# A nanobody against a strand, loop and helix of a phage protein

How does a binder grip a surface where hydrophobic side chains alternate with polar ones and with exposed backbone? It has to cover the apolar patches while giving any polar group it buries a partner in place of water. That is the problem posed by this site on a bacteriophage protein from Pseudomonadota. None of these nanobodies has been made or tested, and all structures and outcomes are computed.

Target sequence: MKNVMVFFNRQQVVVVRVEDGTTTILREYPNGEETHLKIRYAGVHSLTGDHIEFCVAADREITSNEIVEAANKLLK

Starting nanobody: QLQLVESGGGLVQAGGSMRLSCAASGTFSILWMGWHRQAPGKQRELVAKILDLGTEYDDSVKGRFTISRDNTKNTVYLQMNSLKVEDTAVYYCAALGFNGKLSTYWGQGTQVTVSS

Numbering runs sequentially along each chain, without an antibody scheme. At the start, the binder's CDR1 lies against the target loop around Leu47, CDR2 meets the target helix at Asn65, and CDR3 reaches target Ala71, Asn72 and the strand residue Ile52.

## CDR1 and CDR2 around target Leu47 and Asn65

In terms of predicted binding, p.Met33Trp is an improvement over the starting design. In CDR1, Met33 rests against target Leu47, whereas tryptophan only grazes it. Binder Trp32 now meets target Asn72, binder Leu51 reaches Val68, and the binder's Leu53 backbone hydrogen-bonds to Asn65. Binder Lys49 loses its hydrogen bond to Asn65, and Leu102 its contact with Asn72. The indole probably helps by resettling its neighbours, and this design becomes the running best.

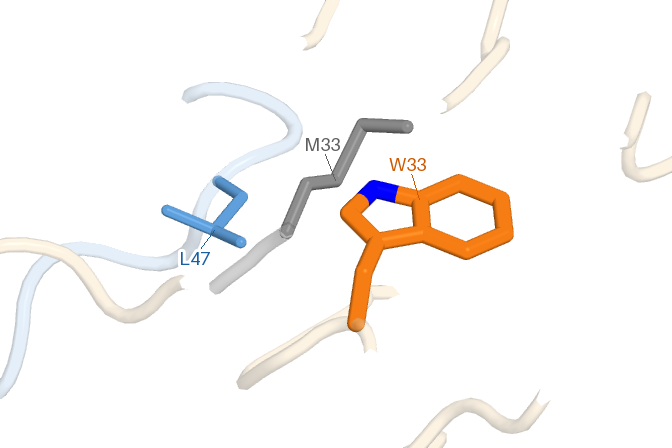
The substitution p.Met33Trp beside target Leu47, with the old side chain gray, the new one orange and the target blue. Dashes in these pictures mark polar contacts in a single prediction; the description keeps to bonds found in a majority of the models.

For p.Leu51Lys + p.Asp52Ile, the model expects binding to rise. In CDR2, Asp52 only skims the target, but isoleucine nestles against Val44, Ser46, Leu47 and Ser64, with a backbone hydrogen bond to Asn65. Lys51 keeps leucine's contact with target Asn65 while giving up Val68 and Glu69. Binder Ile30 and Ile50 close onto Leu47, although the salt bridge from binder Lys49 to Glu69 and some CDR3 packing disappear. Replacing a carboxylate beside apolar residues plausibly helps, but the two substitutions are not separated. Both are carried forward.

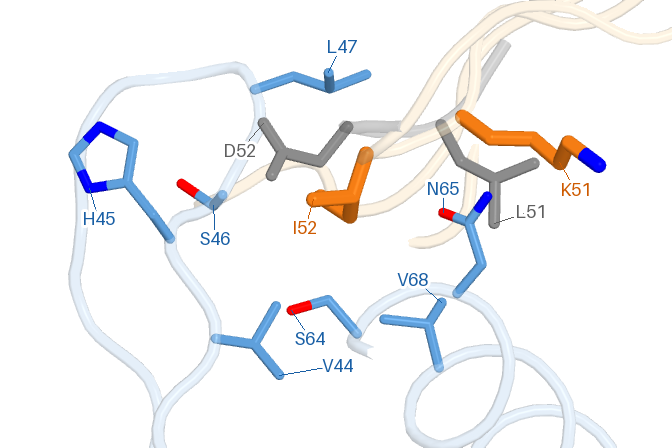
The pair p.Leu51Lys + p.Asp52Ile with target Val44, Ser46, Leu47, Ser64 and Asn65.

## Between the target's strands and helix

The variant p.Leu31Arg has much lower predicted affinity than the running best. Leu31 of CDR1 sits among target Ser46, Ile52 and Val68, and with arginine no reliable complex emerges. A long, charged side chain probably fits this largely apolar recess poorly.

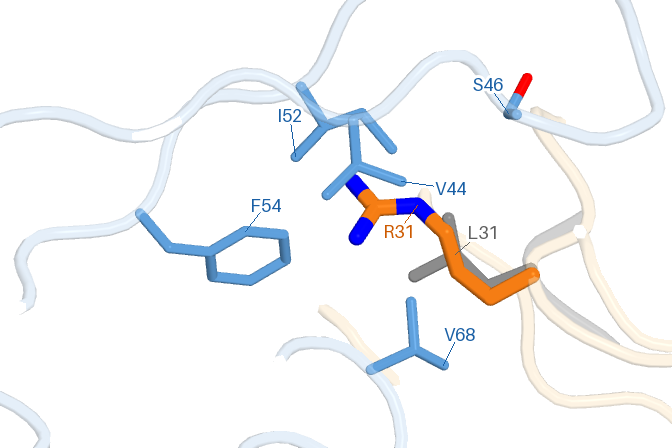
The p.Leu31Arg variant laid onto the earlier pose, with target Ser46, Ile52 and Val68.

Adding p.Leu102Ala to the binder is predicted to make binding far weaker. Leu102 of CDR3 leans on target Ala71, and the alanine design cannot be placed with confidence. The lost packing may go uncompensated in this background.

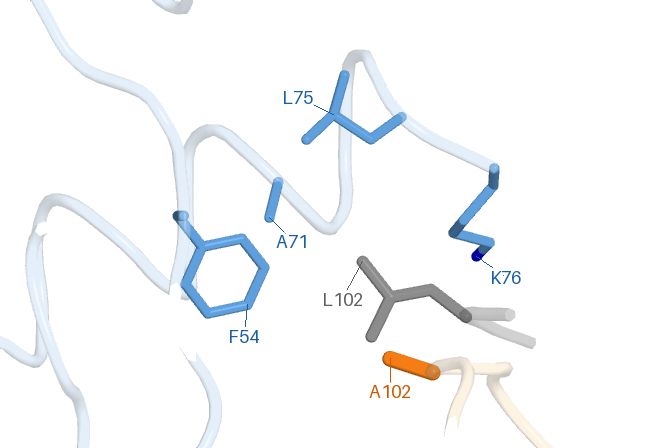
The p.Leu102Ala variant on the earlier pose, near target Phe54, Ala71 and Leu75.

For modelled binding, p.Ser29Gly + p.Leu31His is a large step backward. In the running best, Ser29 of CDR1 hydrogen-bonds to target Asp50 and Leu31 occupies its recess, but this design has no dependable bound arrangement. Glycine removes the hydroxyl and histidine introduces a polar ring, so either could be responsible.

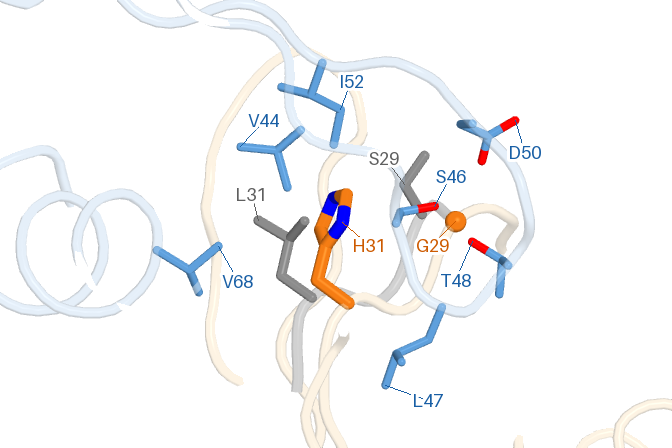
The pair p.Ser29Gly + p.Leu31His on the earlier pose, with target Ser46, Asp50, Ile52 and Val68.

For p.Ser29Ala + p.Ile52Thr, binding is expected to fall steeply. Ala29 still touches target Asp50 but loses the hydrogen bond. Thr52 bonds to the backbone of target His45, replacing isoleucine's broad packing and its bond to Asn65. Binder Ile30 and Ile50 also leave Leu47, and Lys51 leaves Asn65. The new polar contact seems poor compensation, though neither substitution can be blamed alone.

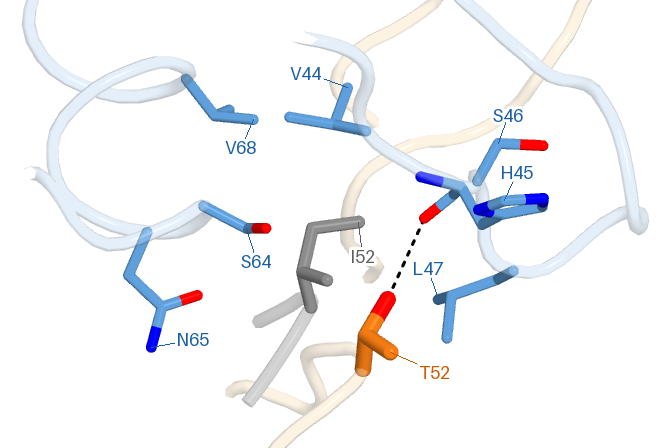
The substitution p.Ile52Thr with target Val44, His45, Leu47 and Asn65.

## Along the target helix

The variant p.Leu96His has sharply reduced predicted affinity. Leu96 of CDR3 lies against target Asn72, while the histidine design finds no convincing placement. Even a polar target residue can apparently be better served by aliphatic packing than by a potential hydrogen-bond partner.

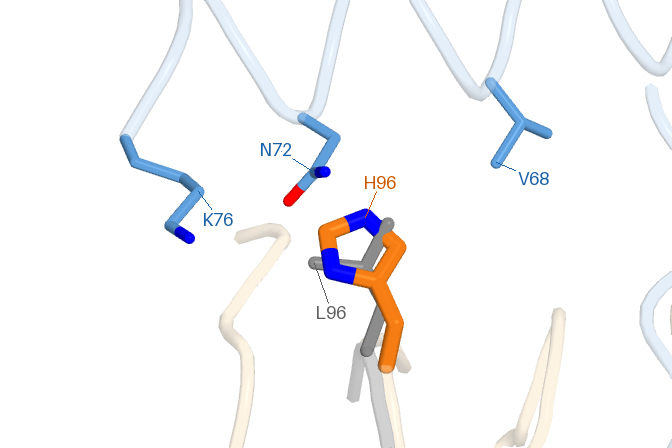
The p.Leu96His variant on the earlier pose, with target Val68, Asn72 and Lys76.

Introducing p.Lys51Asn is expected to weaken binding greatly. Binder Lys51 runs alongside target Asn65, and with asparagine the complex becomes uncertain. Leucine and lysine both offer a hydrocarbon stretch here, which the short amide may be unable to replace.

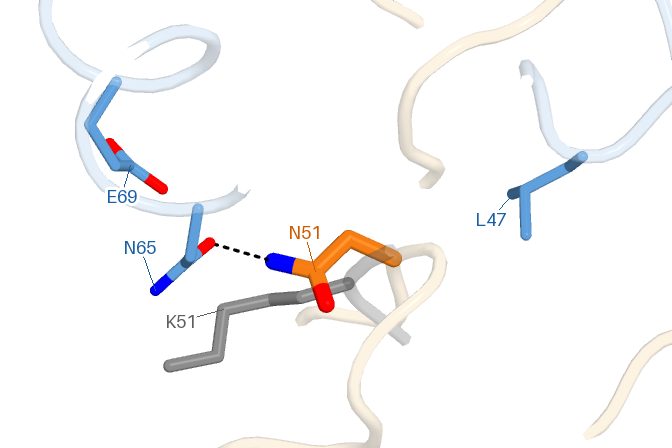
The substitution p.Lys51Asn with target Leu47, Asn65 and Glu69.

In predicted binding, p.Leu96Asp is a major setback. No trustworthy interface replaces the one in which leucine meets target Asn72. Aspartate is costly to strip of water, and together with histidine it suggests that this position prefers an apolar side chain.

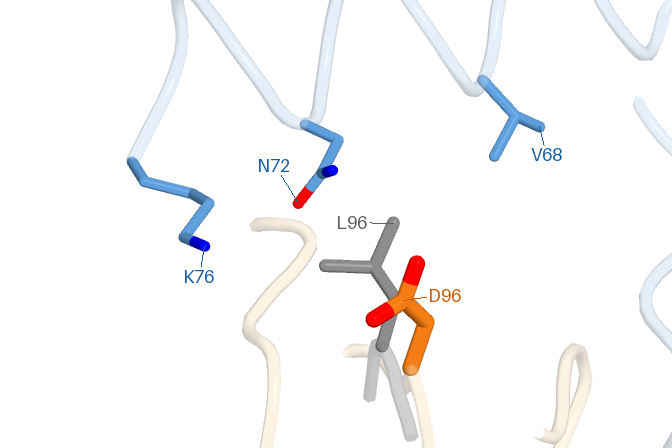
The p.Leu96Asp variant on the earlier pose, with target Val68, Asn72 and Lys76.

## CDR1 and CDR3 around target Asp50, Ile52 and Ala71

For p.Ser29Asn, the model expects binding to fall. Asparagine touches target Asp50 and Ile52 but lacks serine's hydrogen bond to Asp50. The added packing appears to be worth less than that bond.

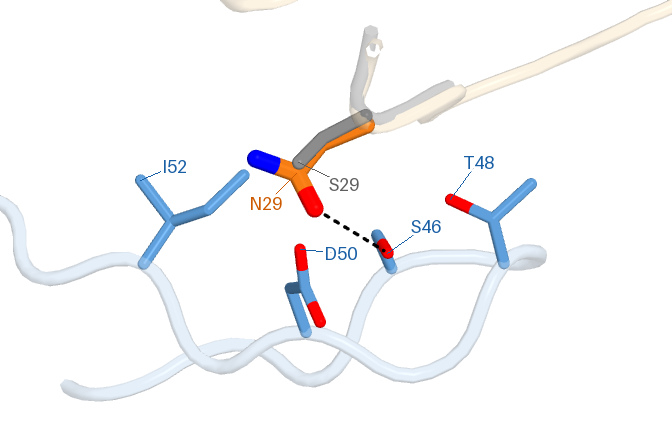
The substitution p.Ser29Asn with target Asp50 and Ile52.

The variant p.Phe98Tyr roughly matches the running best in predicted affinity. Either ring at this CDR3 position rests on target Ile52, and the hydroxyl gains no evident partner. Phenylalanine stays.

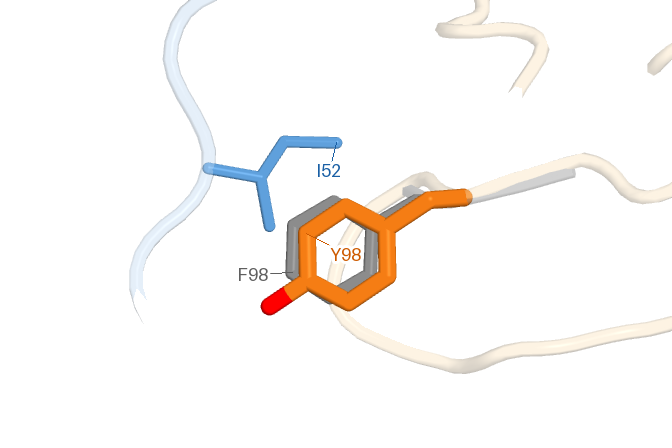
The substitution p.Phe98Tyr beside target Ile52.

Adding p.Phe28Val + p.Leu102His is predicted to make binding much weaker. Phe28 of CDR1 only brushes target Thr48 and Asp50, while Leu102 contacts Ala71. The new design has no well-defined bound position, so a change in CDR1 shape cannot be distinguished from lost CDR3 packing.

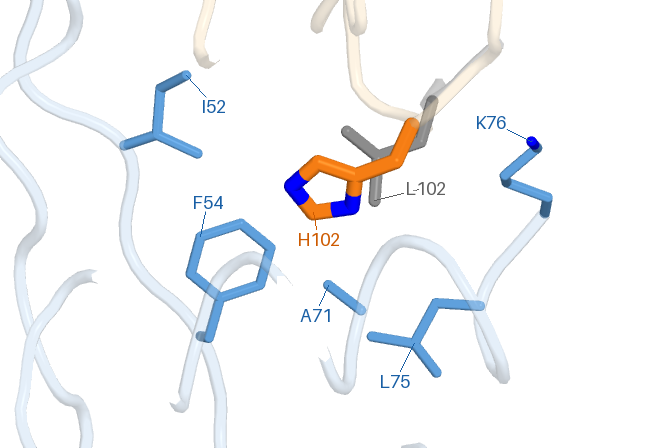
The substitution p.Leu102His on the earlier pose, with target Phe54, Ala71 and Leu75.

In terms of computed binding, p.Ser29Thr is a large step backward. Threonine keeps a hydroxyl like the one serine offers target Asp50, yet no credible complex results. Its branching methyl may crowd the loop or misdirect that hydroxyl.

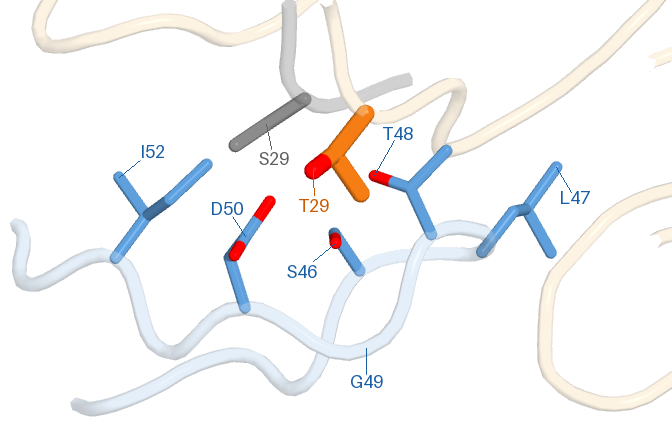
The p.Ser29Thr variant on the earlier pose, with target Thr48, Gly49 and Asp50.

For p.Leu31Val + p.Ser103Arg, binding is expected to drop sharply. Valine has less reach toward leucine's target partners Ser46, Ile52 and Val68. Arginine brings positive charge to CDR3 where Ser103 grazes target Lys76. Either could hurt, but the modelled complex is too uncertain to tell.

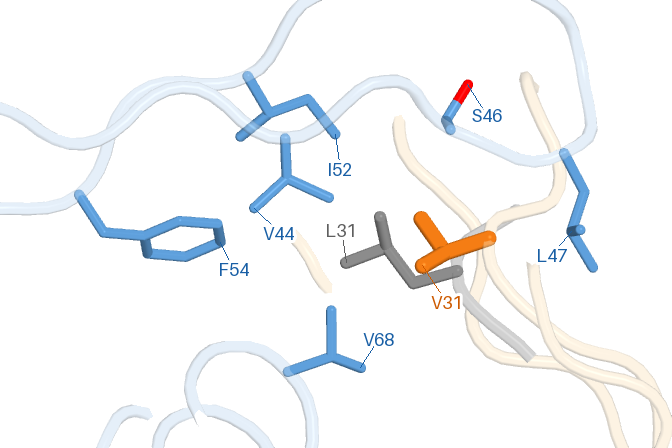
The substitution p.Leu31Val on the earlier pose, with target Ser46, Ile52 and Val68.

The variant p.Leu102Tyr has greatly decreased predicted affinity. Leucine's contact with target Ala71 gives way to an unresolved interface, perhaps because the ring is too bulky beside the helix.

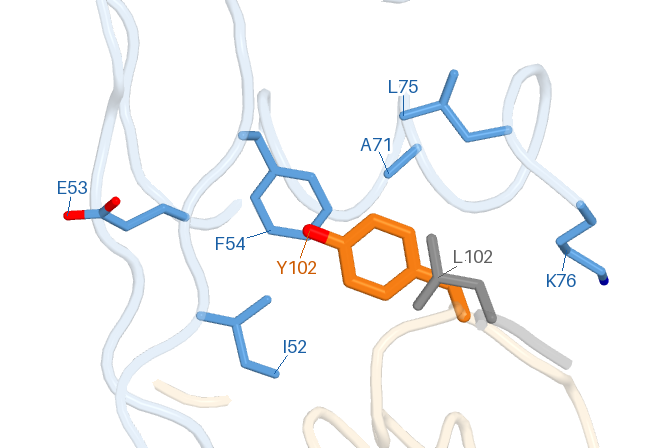
The p.Leu102Tyr variant on the earlier pose, with target Phe54, Ala71 and Leu75.

Introducing p.Leu31Trp + p.Ser103Phe is expected to leave binding far weaker. Large rings replace the leucine between target Ser46, Ile52 and Val68 and the serine near Lys76, and the binder no longer settles reliably. Crowding is plausible at either position.

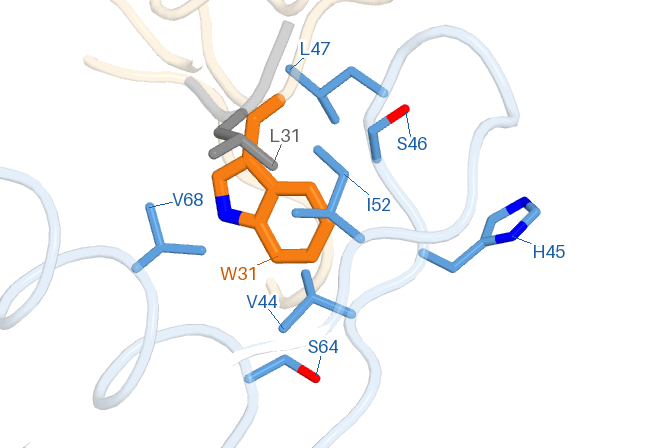
The substitution p.Leu31Trp on the earlier pose, with target Ser46, Ile52 and Val68.

## The two ends of the target helix

In terms of predicted binding, p.Leu53Gln + p.Leu102Ala improves on the running best. In CDR2, Gln53 keeps leucine's packing and backbone hydrogen bond with target Asn65, adds packing against Ser64, and hydrogen-bonds to the backbone of both. Ala102 gives up target Ala71 but makes a backbone-to-backbone hydrogen bond with Leu75. Binder Phe98 gains target Phe54 and Lys101 gains Lys76, while CDR1 sheds some packing against target Leu47, Asp50 and Ile52.

Alanine at 102 is strongly unfavorable on its own, so glutamine changes how it is tolerated, perhaps by anchoring CDR2 while CDR3 resettles. Gln53 is never tried with Leu102, which leaves open whether the alanine helps. Both substitutions are kept.

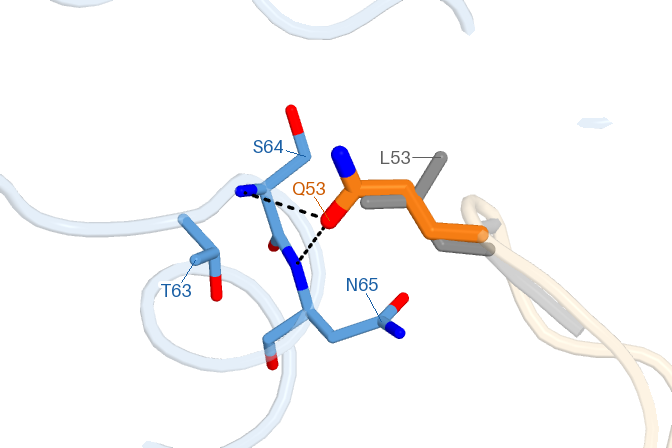
The substitution p.Leu53Gln with target Thr63, Ser64 and Asn65.

## The interface as a whole

The best design overall carries p.Met33Trp + p.Leu51Lys + p.Asp52Ile + p.Leu53Gln + p.Leu102Ala. It is predicted to bind far better than the start, with a confidently modelled interface.

Final nanobody: QLQLVESGGGLVQAGGSMRLSCAASGTFSILWWGWHRQAPGKQRELVAKIKIQGTEYDDSVKGRFTISRDNTKNTVYLQMNSLKVEDTAVYYCAALGFNGKASTYWGQGTQVTVSS

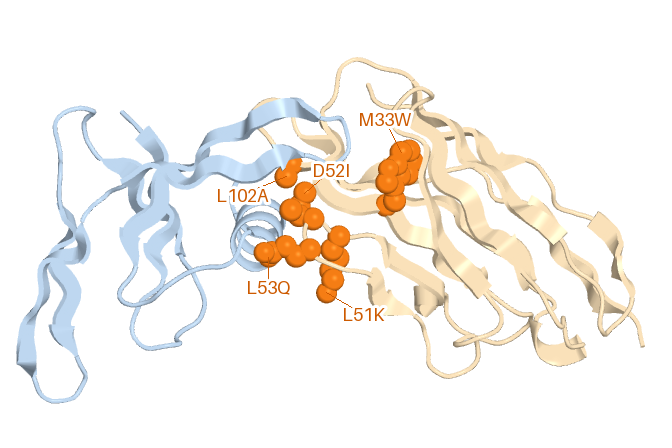
The final complex, with the target pale blue, the binder pale orange and side chains that differ from the start as orange spheres.

The predictions favor a CDR2 that matches the target's mixed chemistry: a hydrocarbon stretch at 51, an apolar isoleucine at 52 against target Val44 and Leu47, and a glutamine at 53 bonding to backbone at the start of the helix. In CDR1 they favor a small serine at 29 for target Asp50, the Ile30 backbone paired with target Leu47, a medium aliphatic leucine at 31 and tryptophan at 33. In CDR3 they favor leucine at 96 and an aromatic ring at 98, with alanine at 102 supported only alongside Gln53.

They disfavor histidine or aspartate at binder position 96, asparagine at 51, tyrosine at 102 and even conservative replacements of Ser29. Every design that replaces Leu31 or returns a polar side chain to 52 also fares much worse, although most of those carry a second substitution.